Engineer: The target is a DUF3509 domain-containing protein from Pseudomonadaceae: MAEPLKFTDANTIIKGAFQPMLCAMTAQDQATFNVEVYAPNGTALLQRRIARVDLLDNSLLEAFICDSRARIERATHERLDWQVRYTRAS

The starting design is a 69-residue minibinder: SRERRRLARFLRKELRKAKREFRTVGQVAVVIDIWWDVYVDYLDEGNTELSGAVFNFLAGLKAVAKALQ

Here is the predicted structure of the unmutated complex.
């Protein structure tokens, strides 16, 4: 908890964060990754980049996920039922 | 390093097999997903030589998938 995230943990978190939508990741370069989210039918919902340092920071990763979900919901004009909940109570 | 050269040689052979054997994007995607996990493991270890070799292999597989579309 006092440590930055490992890549394997961050990979698990971000790939699971958009379920039931599909999340694909690729490496743009050593410092930047591409994050793509698709509906189950294959429709592209989001394409963004995340810096390596942001991916490995739990707070920044959570902020990226929540912002990305909001962008998808705004674009689709629907409140989506994400399988993984992020609690904002604290 | 000797380990990097062994891995790179192995992965070049695996890429040639993939070009011959895979007929659908889905088949290639399964292998990409497996080796992406290996790639992030090497990143966590700080092993830039081995992660670099896997990165190149994944780039080759992406090209194979694109050609199959």
């Amino acid at each position: 908890m006092a440590e930055p995230l490992k890549f394997t943990d961050a990979n698990t978190i971000i790939k699971g964060a958009f379920q039931p939508m599909l999340c694909a990741m690729t490496a743009q370069d050593q410092a930047t990754f591409n994050v793509e989210v698709y509906a189950p039918n294959g429709t592209a919902l989001l394409q963004r980049r995340i810096a390596r340092v942001d991916l490995l920071d739990n707070s920044l990763l959570e902020a990226f996920i929540c912002d990305s979900r909001a962008r998808i919901e705004r674009a689709t004009h629907e409140r989506l039922d994400w399988q993984v909940r992020y609690t904002r109570a604290s | 390093s000797r380990e990097r050269r062994r891995l790179a040689r192995f992965l070049r052979k695996e890429l040639r097999k993939a070009k011959r054997e895979f007929r659908t994007v889905g088949q290639v995607a399964v292998v990409i997903d497996i080796w992406w996990d290996v790639y992030v493991d090497y990143l966590d270890e700080g092993n830039t030589e081995l992660s670099g070799a896997v990165f190149n292999f994944l780039a080759g597989l992406k090209a194979v998938a694109k050609a199959l579309q």

Where do they meet?

Analyst: The binder's second and third helices lie across a site that combines helical target residues, including F7, T8, N11 and K15, with strand residues M25, T26, A27 and F33. Binder W36 spans both parts, hydrogen bonding to N11 and resting against those strand residues. All structures and effects described here come from computation, and none is measured.

Engineer: Take V40R. In the binder's second helix, V40 sits against target F7 and T8.

Analyst: It ranks far worse than the start. No reliable binding arrangement emerges, so the new contacts are unknown. A long, charged side chain probably fits poorly where valine covers an aromatic ring.

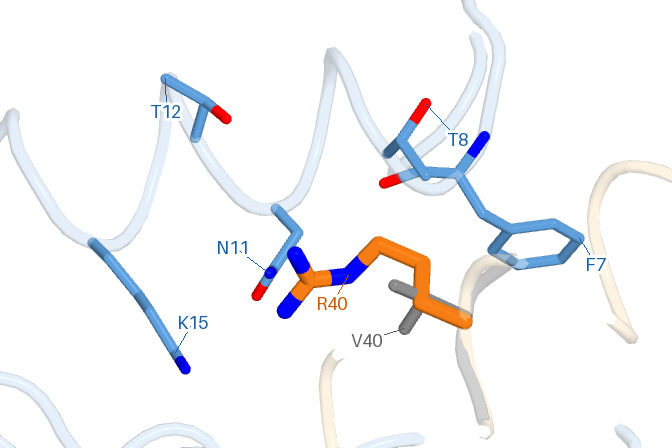
V40R is laid onto the earlier design's pose, with the old side chain gray, the new one orange, and target F7, T8, N11, T12 and K15 blue. Throughout, dashed lines are the polar contacts of just the one model drawn; some don't hold up in repeat predictions, and the text doesn't count them.

Engineer: What about D33I, on the same helix? The aspartate forms a salt bridge with target K15.

Analyst: That is predicted to impair binding severely, and the binder's placement becomes uncertain. Isoleucine cannot pair with lysine, and a hydrophobic group may be unwelcome at this polar spot.

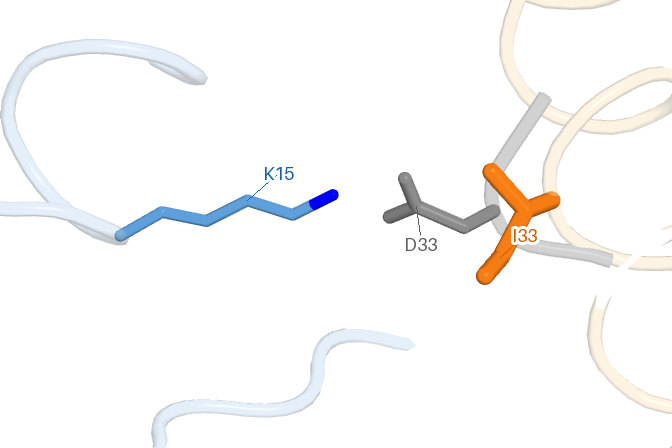
D33I is overlaid on the earlier design's pose beside target K15.

Engineer: Further along, D44 touches target K6 and F7, and hydrogen bonds to the backbone of F7 and T8 and to the T8 side chain. How does D44Q fare?

Analyst: It is expected to reduce affinity greatly, leaving no dependable model of the complex. Aspartate's short, charged side chain is well suited to accepting hydrogen bonds from backbone amides at the start of a helix. Glutamine, longer and neutral, likely cannot reproduce that fit.

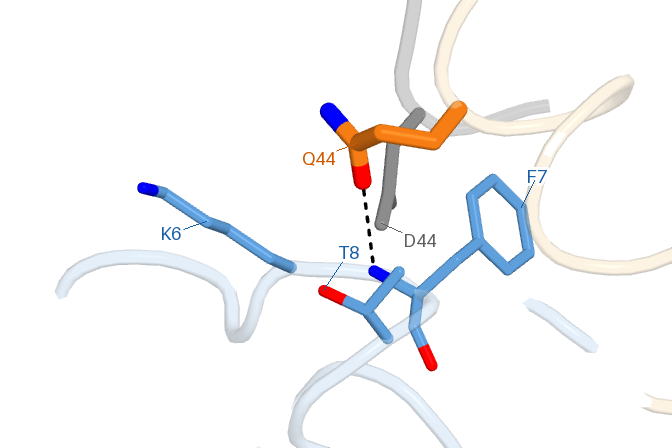
D44Q is shown with target K6, F7 and T8.

Engineer: Next is D41T+A59Q. D41, in the second helix, grazes target T8, while A59, in the third, has no consistent partner.

Analyst: This variant ranks far better and becomes the incumbent. T41 still only brushes T8, and Q59 lightly touches target A27 and Q28. Elsewhere, binder F55 gains packing against target Q30, and binder K62 gains a hydrogen bond to the backbone of target A27. The third helix may settle more closely against the strand, but neither mutation can be credited separately.

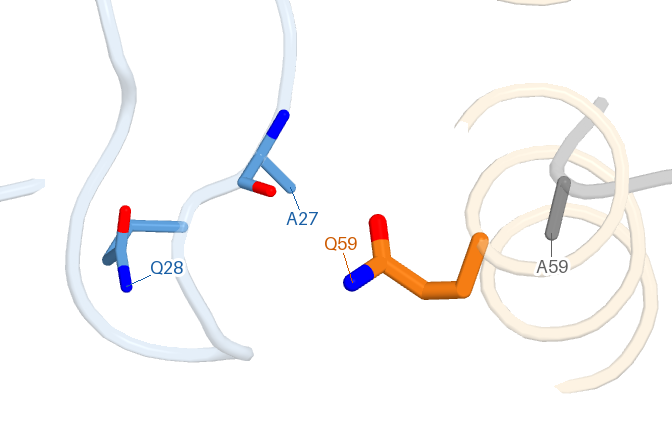
A59Q appears beside target A27 and Q28.

Engineer: Along with that backbone bond, K62 leans on target T26. What does K62Y do?

Analyst: It is computed to be strongly unfavorable. Tyrosine keeps the T26 contact but loses the hydrogen bond. Binder Y39 also loses its packing with target F33, as does binder F55 with target Q30. The rigid ring may miss the backbone that flexible lysine reaches, while shifting its neighbors.

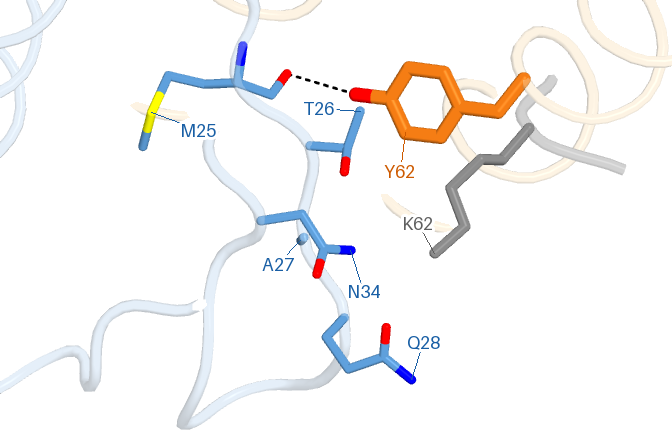
K62Y is shown among target M25, T26, A27, Q28 and N34.

Engineer: And Q59V+K62V? That changes both the glutamine near target A27 and Q28 and the lysine contacting T26 and A27.

Analyst: The pair is predicted to diminish binding. V62 still meets T26 but has no side-chain donor for the backbone bond, and V59 makes no lasting contact. Lost reach and polarity are plausible causes, though the two effects cannot be separated.

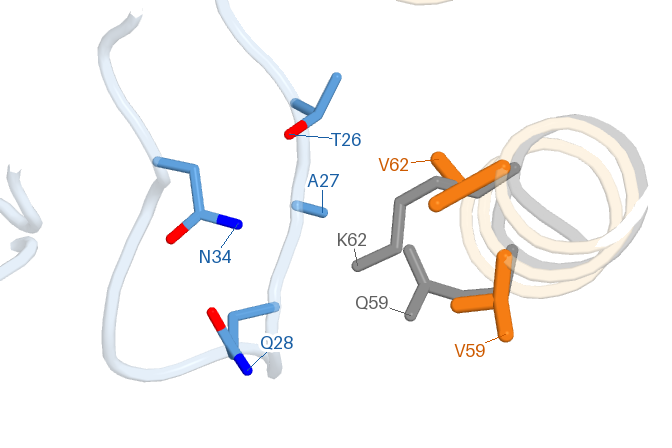
Q59V+K62V is drawn with target T26, A27, Q28 and N34.

Engineer: D33W+Q59Y puts aromatic rings in place of the salt bridge partner of target K15 and the glutamine skimming target A27 and Q28.

Analyst: Against the incumbent it ranks far worse, with no trustworthy placement. This resembles D33I and could again reflect a poor setting for a hydrophobic residue at 33, but the tyrosine may contribute too.

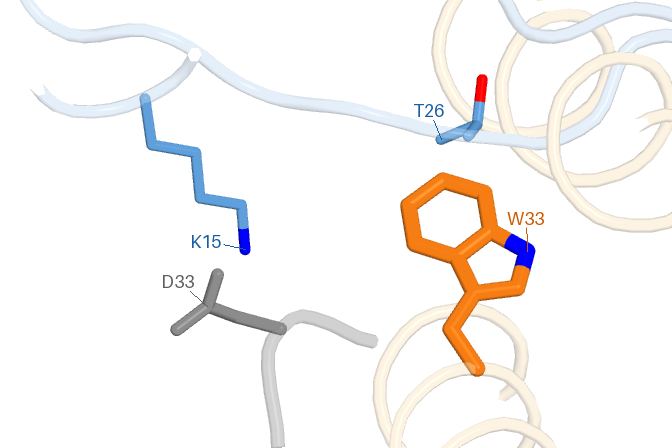
D33W is superimposed on the earlier design's pose near target K15 and T26.

Engineer: How about Q59S+K62N, with shorter polar residues replacing the pair that faces target T26, A27 and Q28?

Analyst: It is expected to reduce affinity. S59 has no stable contact, and N62 only grazes T26, without the bond to A27. Polarity alone seems insufficient, which suggests that length matters in at least one of these positions.

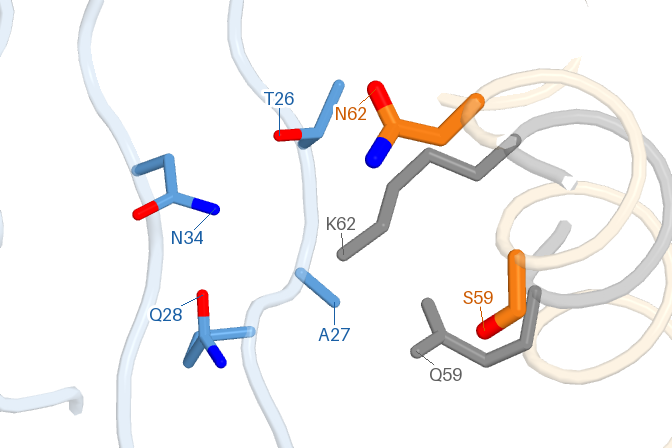
Q59S+K62N appears with target T26, A27, Q28 and N34.

Engineer: Back on the second helix, the incumbent's D37 hydrogen bonds to target N11 and forms a salt bridge with target K15. What happens with D37V?

Analyst: Predicted binding is essentially unchanged, so the incumbent stays. Valine just brushes N11, and packing is lost between binder V40 and target N11 and between binder K62 and target T26. The contacts do not explain this tolerance, though exposed polar bonds often add little because water competes for them.

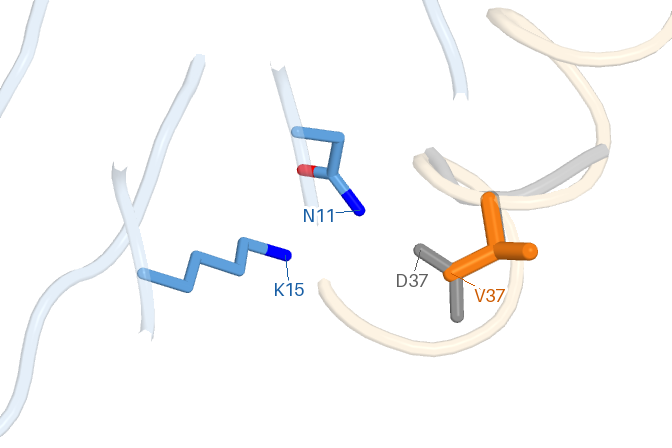
D37V is shown next to target N11 and K15.

Engineer: V40 in the incumbent touches target F7, T8 and N11. What about V40L?

Analyst: It is predicted to improve binding, and this variant becomes the incumbent. Leucine keeps those contacts and also reaches target F33. Binder D33 and D37 both lose their salt bridges to target K15, and D37 loses its bond to N11. Fuller hydrophobic packing against the two phenylalanines apparently outweighs those losses.

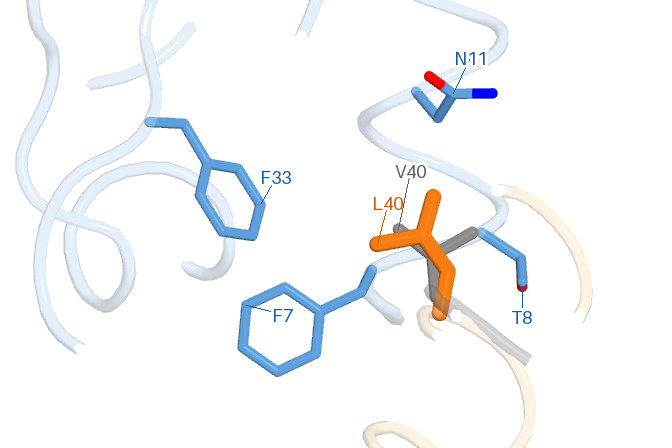
V40L is drawn among target F7, T8, N11 and F33.

Engineer: D37 now has only a glancing contact with target N11. Does D37S matter?

Analyst: It ranks about the same and is not kept. Serine makes no persistent contact. Together with D37V, this suggests that position 37 contributes little.

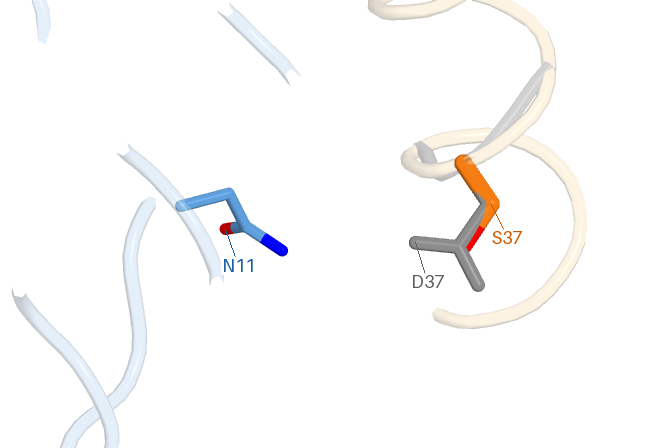
D37S appears beside target N11.

Engineer: Then L40E, replacing the leucine that lies against target F7, T8, N11 and F33?

Analyst: A large reduction in affinity is expected, and the binder has no well-defined position. Burying a carboxylate against aromatic rings probably costs too much lost hydration. With arginine also unfavorable here, neither charge appears to suit the patch.

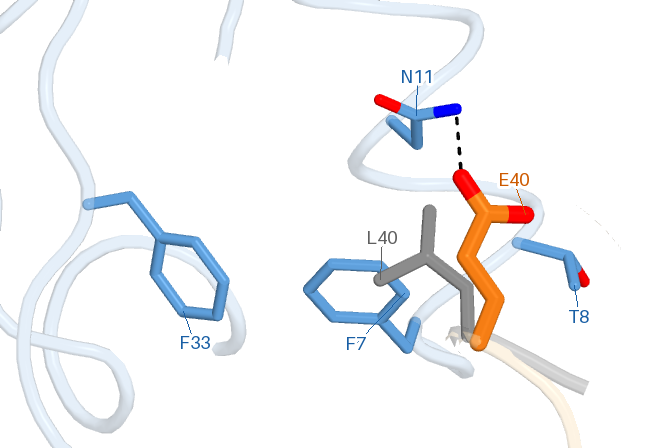
L40E is shown with target F7, T8, N11 and F33.

Engineer: Consider Y39F+K62M. In the second helix, Y39 rests on target F33, while K62 bonds to the backbone of target A27.

Analyst: The combination is computed to be unfavorable. F39 touches both A27 and F33, and M62 lies against target T26, but the backbone bond is gone. That loss is shared by the other K62 replacements and may be responsible, although removing the tyrosine hydroxyl could also count.

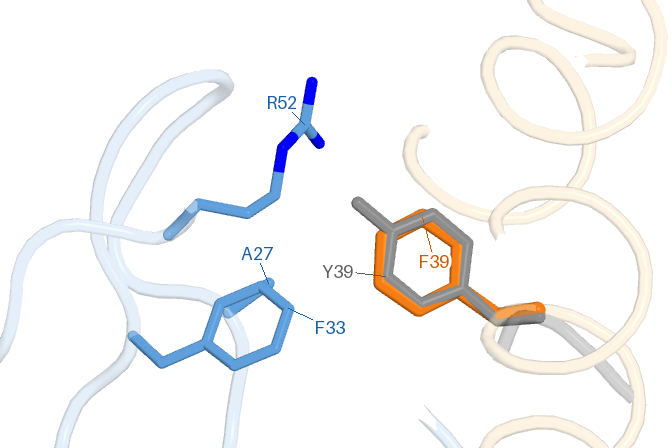
Y39F is drawn with target A27, F33 and R52.

Engineer: R16K changes a residue in the first helix that has no regular contact with the target.

Analyst: The ranking hardly moves, and the incumbent stands. K16 does not engage the target either. The bond from binder K62 to target A27 also disappears in this model, a caution against explaining too much by that bond alone.

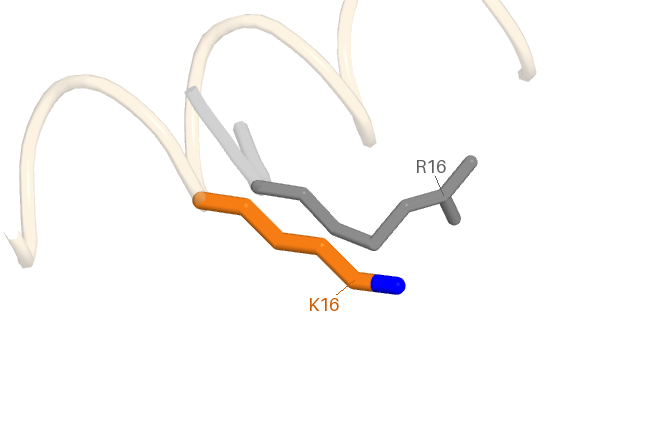
R16K is shown with no target residue close enough to draw.

Engineer: And K19R+R23K? K19 is in the first helix and R23 in the following loop, neither with a steady partner on the target.

Analyst: It is computed to be neutral and is not carried forward. Both new residues remain off the interface and keep the positive charge, which likely explains the indifference.

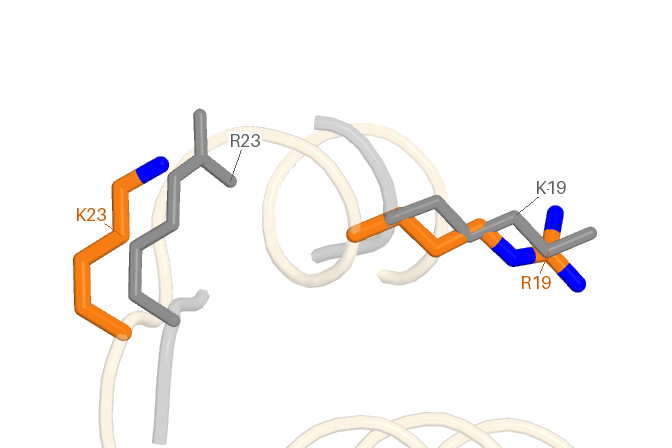
K19R+R23K appears without any target residue in drawing range.

Engineer: What of L40D+L43F? L40 covers target F7, T8, N11 and F33, and L43, a helical turn along, contacts target F7 and R52.

Analyst: Binding is predicted to diminish sharply, and the complex is too uncertain to read contacts from. Charge at 40 is the likely culprit, given the arginine and glutamate variants, but the larger ring at 43 is not tested alone.

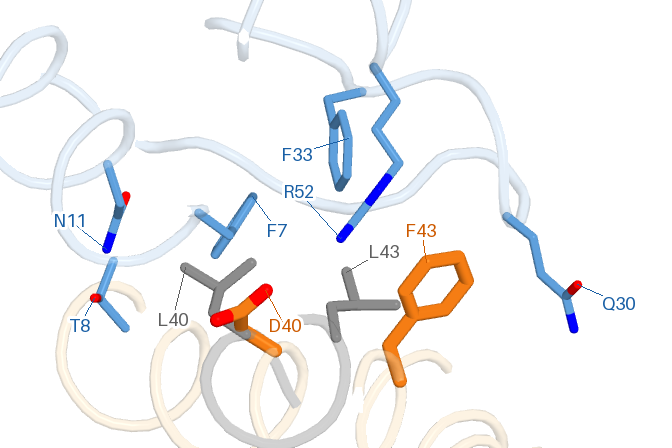
L40D+L43F is shown among target F7, T8, N11, Q30, F33 and R52.

Engineer: I32, early in the second helix, has no sustained target contact. How does I32H compare?

Analyst: It is expected to enhance affinity, making this variant the incumbent. Histidine packs against target T26. Its flat, polar ring may suit that threonine and extend the interface along the strand.

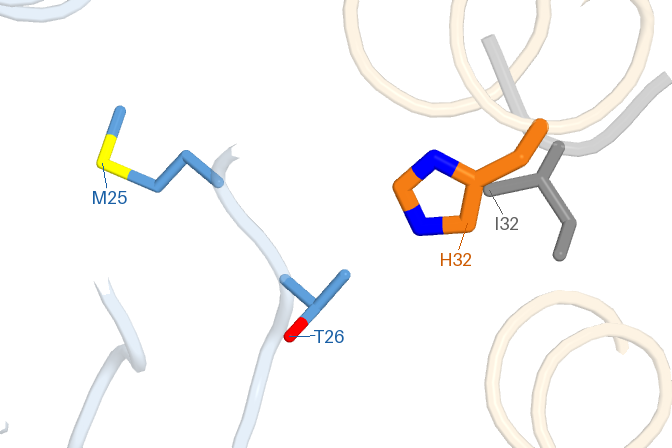
I32H is drawn beside target M25 and T26.

Engineer: T24S alters a binder loop residue that does not consistently meet the target.

Analyst: No real change in affinity is expected, so T24 stays. Serine also makes no stable contact, and the missing methyl group seems unimportant.

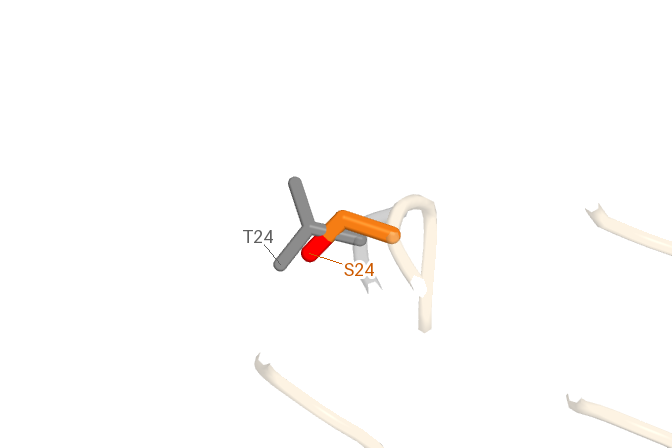
T24S is pictured with no target residue near enough to include.

Engineer: In this incumbent, D33 has no steady target partner. What does D33E do?

Analyst: It ranks level with the incumbent and is not adopted. The longer glutamate restores the salt bridge to target K15, and binder Q59 gains a hydrogen bond to the backbone of target A27. These bonds bring no evident benefit, so the earlier penalties at 33 may reflect hydrophobic replacements, or a different background, as much as a lost bridge.

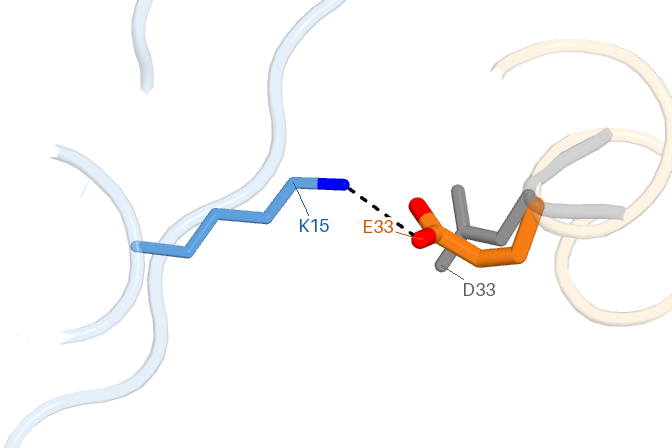
D33E is shown beside target K15.

Engineer: Which design ranks best overall?

Analyst: The one carrying I32H+V40L+D41T+A59Q, which ranks far better than the start and has a confidently predicted interface. Its sequence is: SRERRRLARFLRKELRKAKREFRTVGQVAVVHDIWWDVYLTYLDEGNTELSGAVFNFLQGLKAVAKALQ

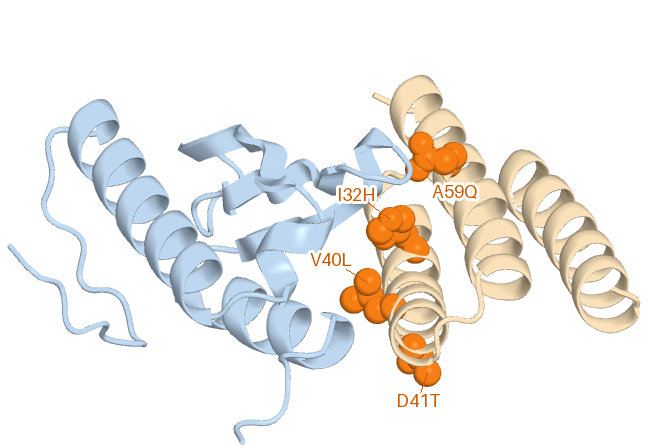
The whole final complex is shown with the target pale blue, the binder pale orange, and side chains that differ from the start as orange spheres.

Engineer: So what does this target want from a binder?

Analyst: The predictions favor a hydrophobic center with well-placed polar groups around it. At binder position 40 they prefer leucine against target F7 and F33, and at 44 an aspartate bonding to the backbone of target F7 and T8. Binder W36, Y39, L43 and F55 supply further aromatic and aliphatic packing, though none is varied alone. Along the target strand, the predictions favor histidine at binder position 32 and a long, hydrogen-donating lysine at 62. Binder T41 and Q59 are supported only as a pair.

They disfavor charge at binder position 40, glutamine at 44, and replacing K62. Position 33 is best kept acidic, with hydrophobic residues avoided. Position 37 tolerates valine or serine, and conservative changes away from the interface make little predicted difference.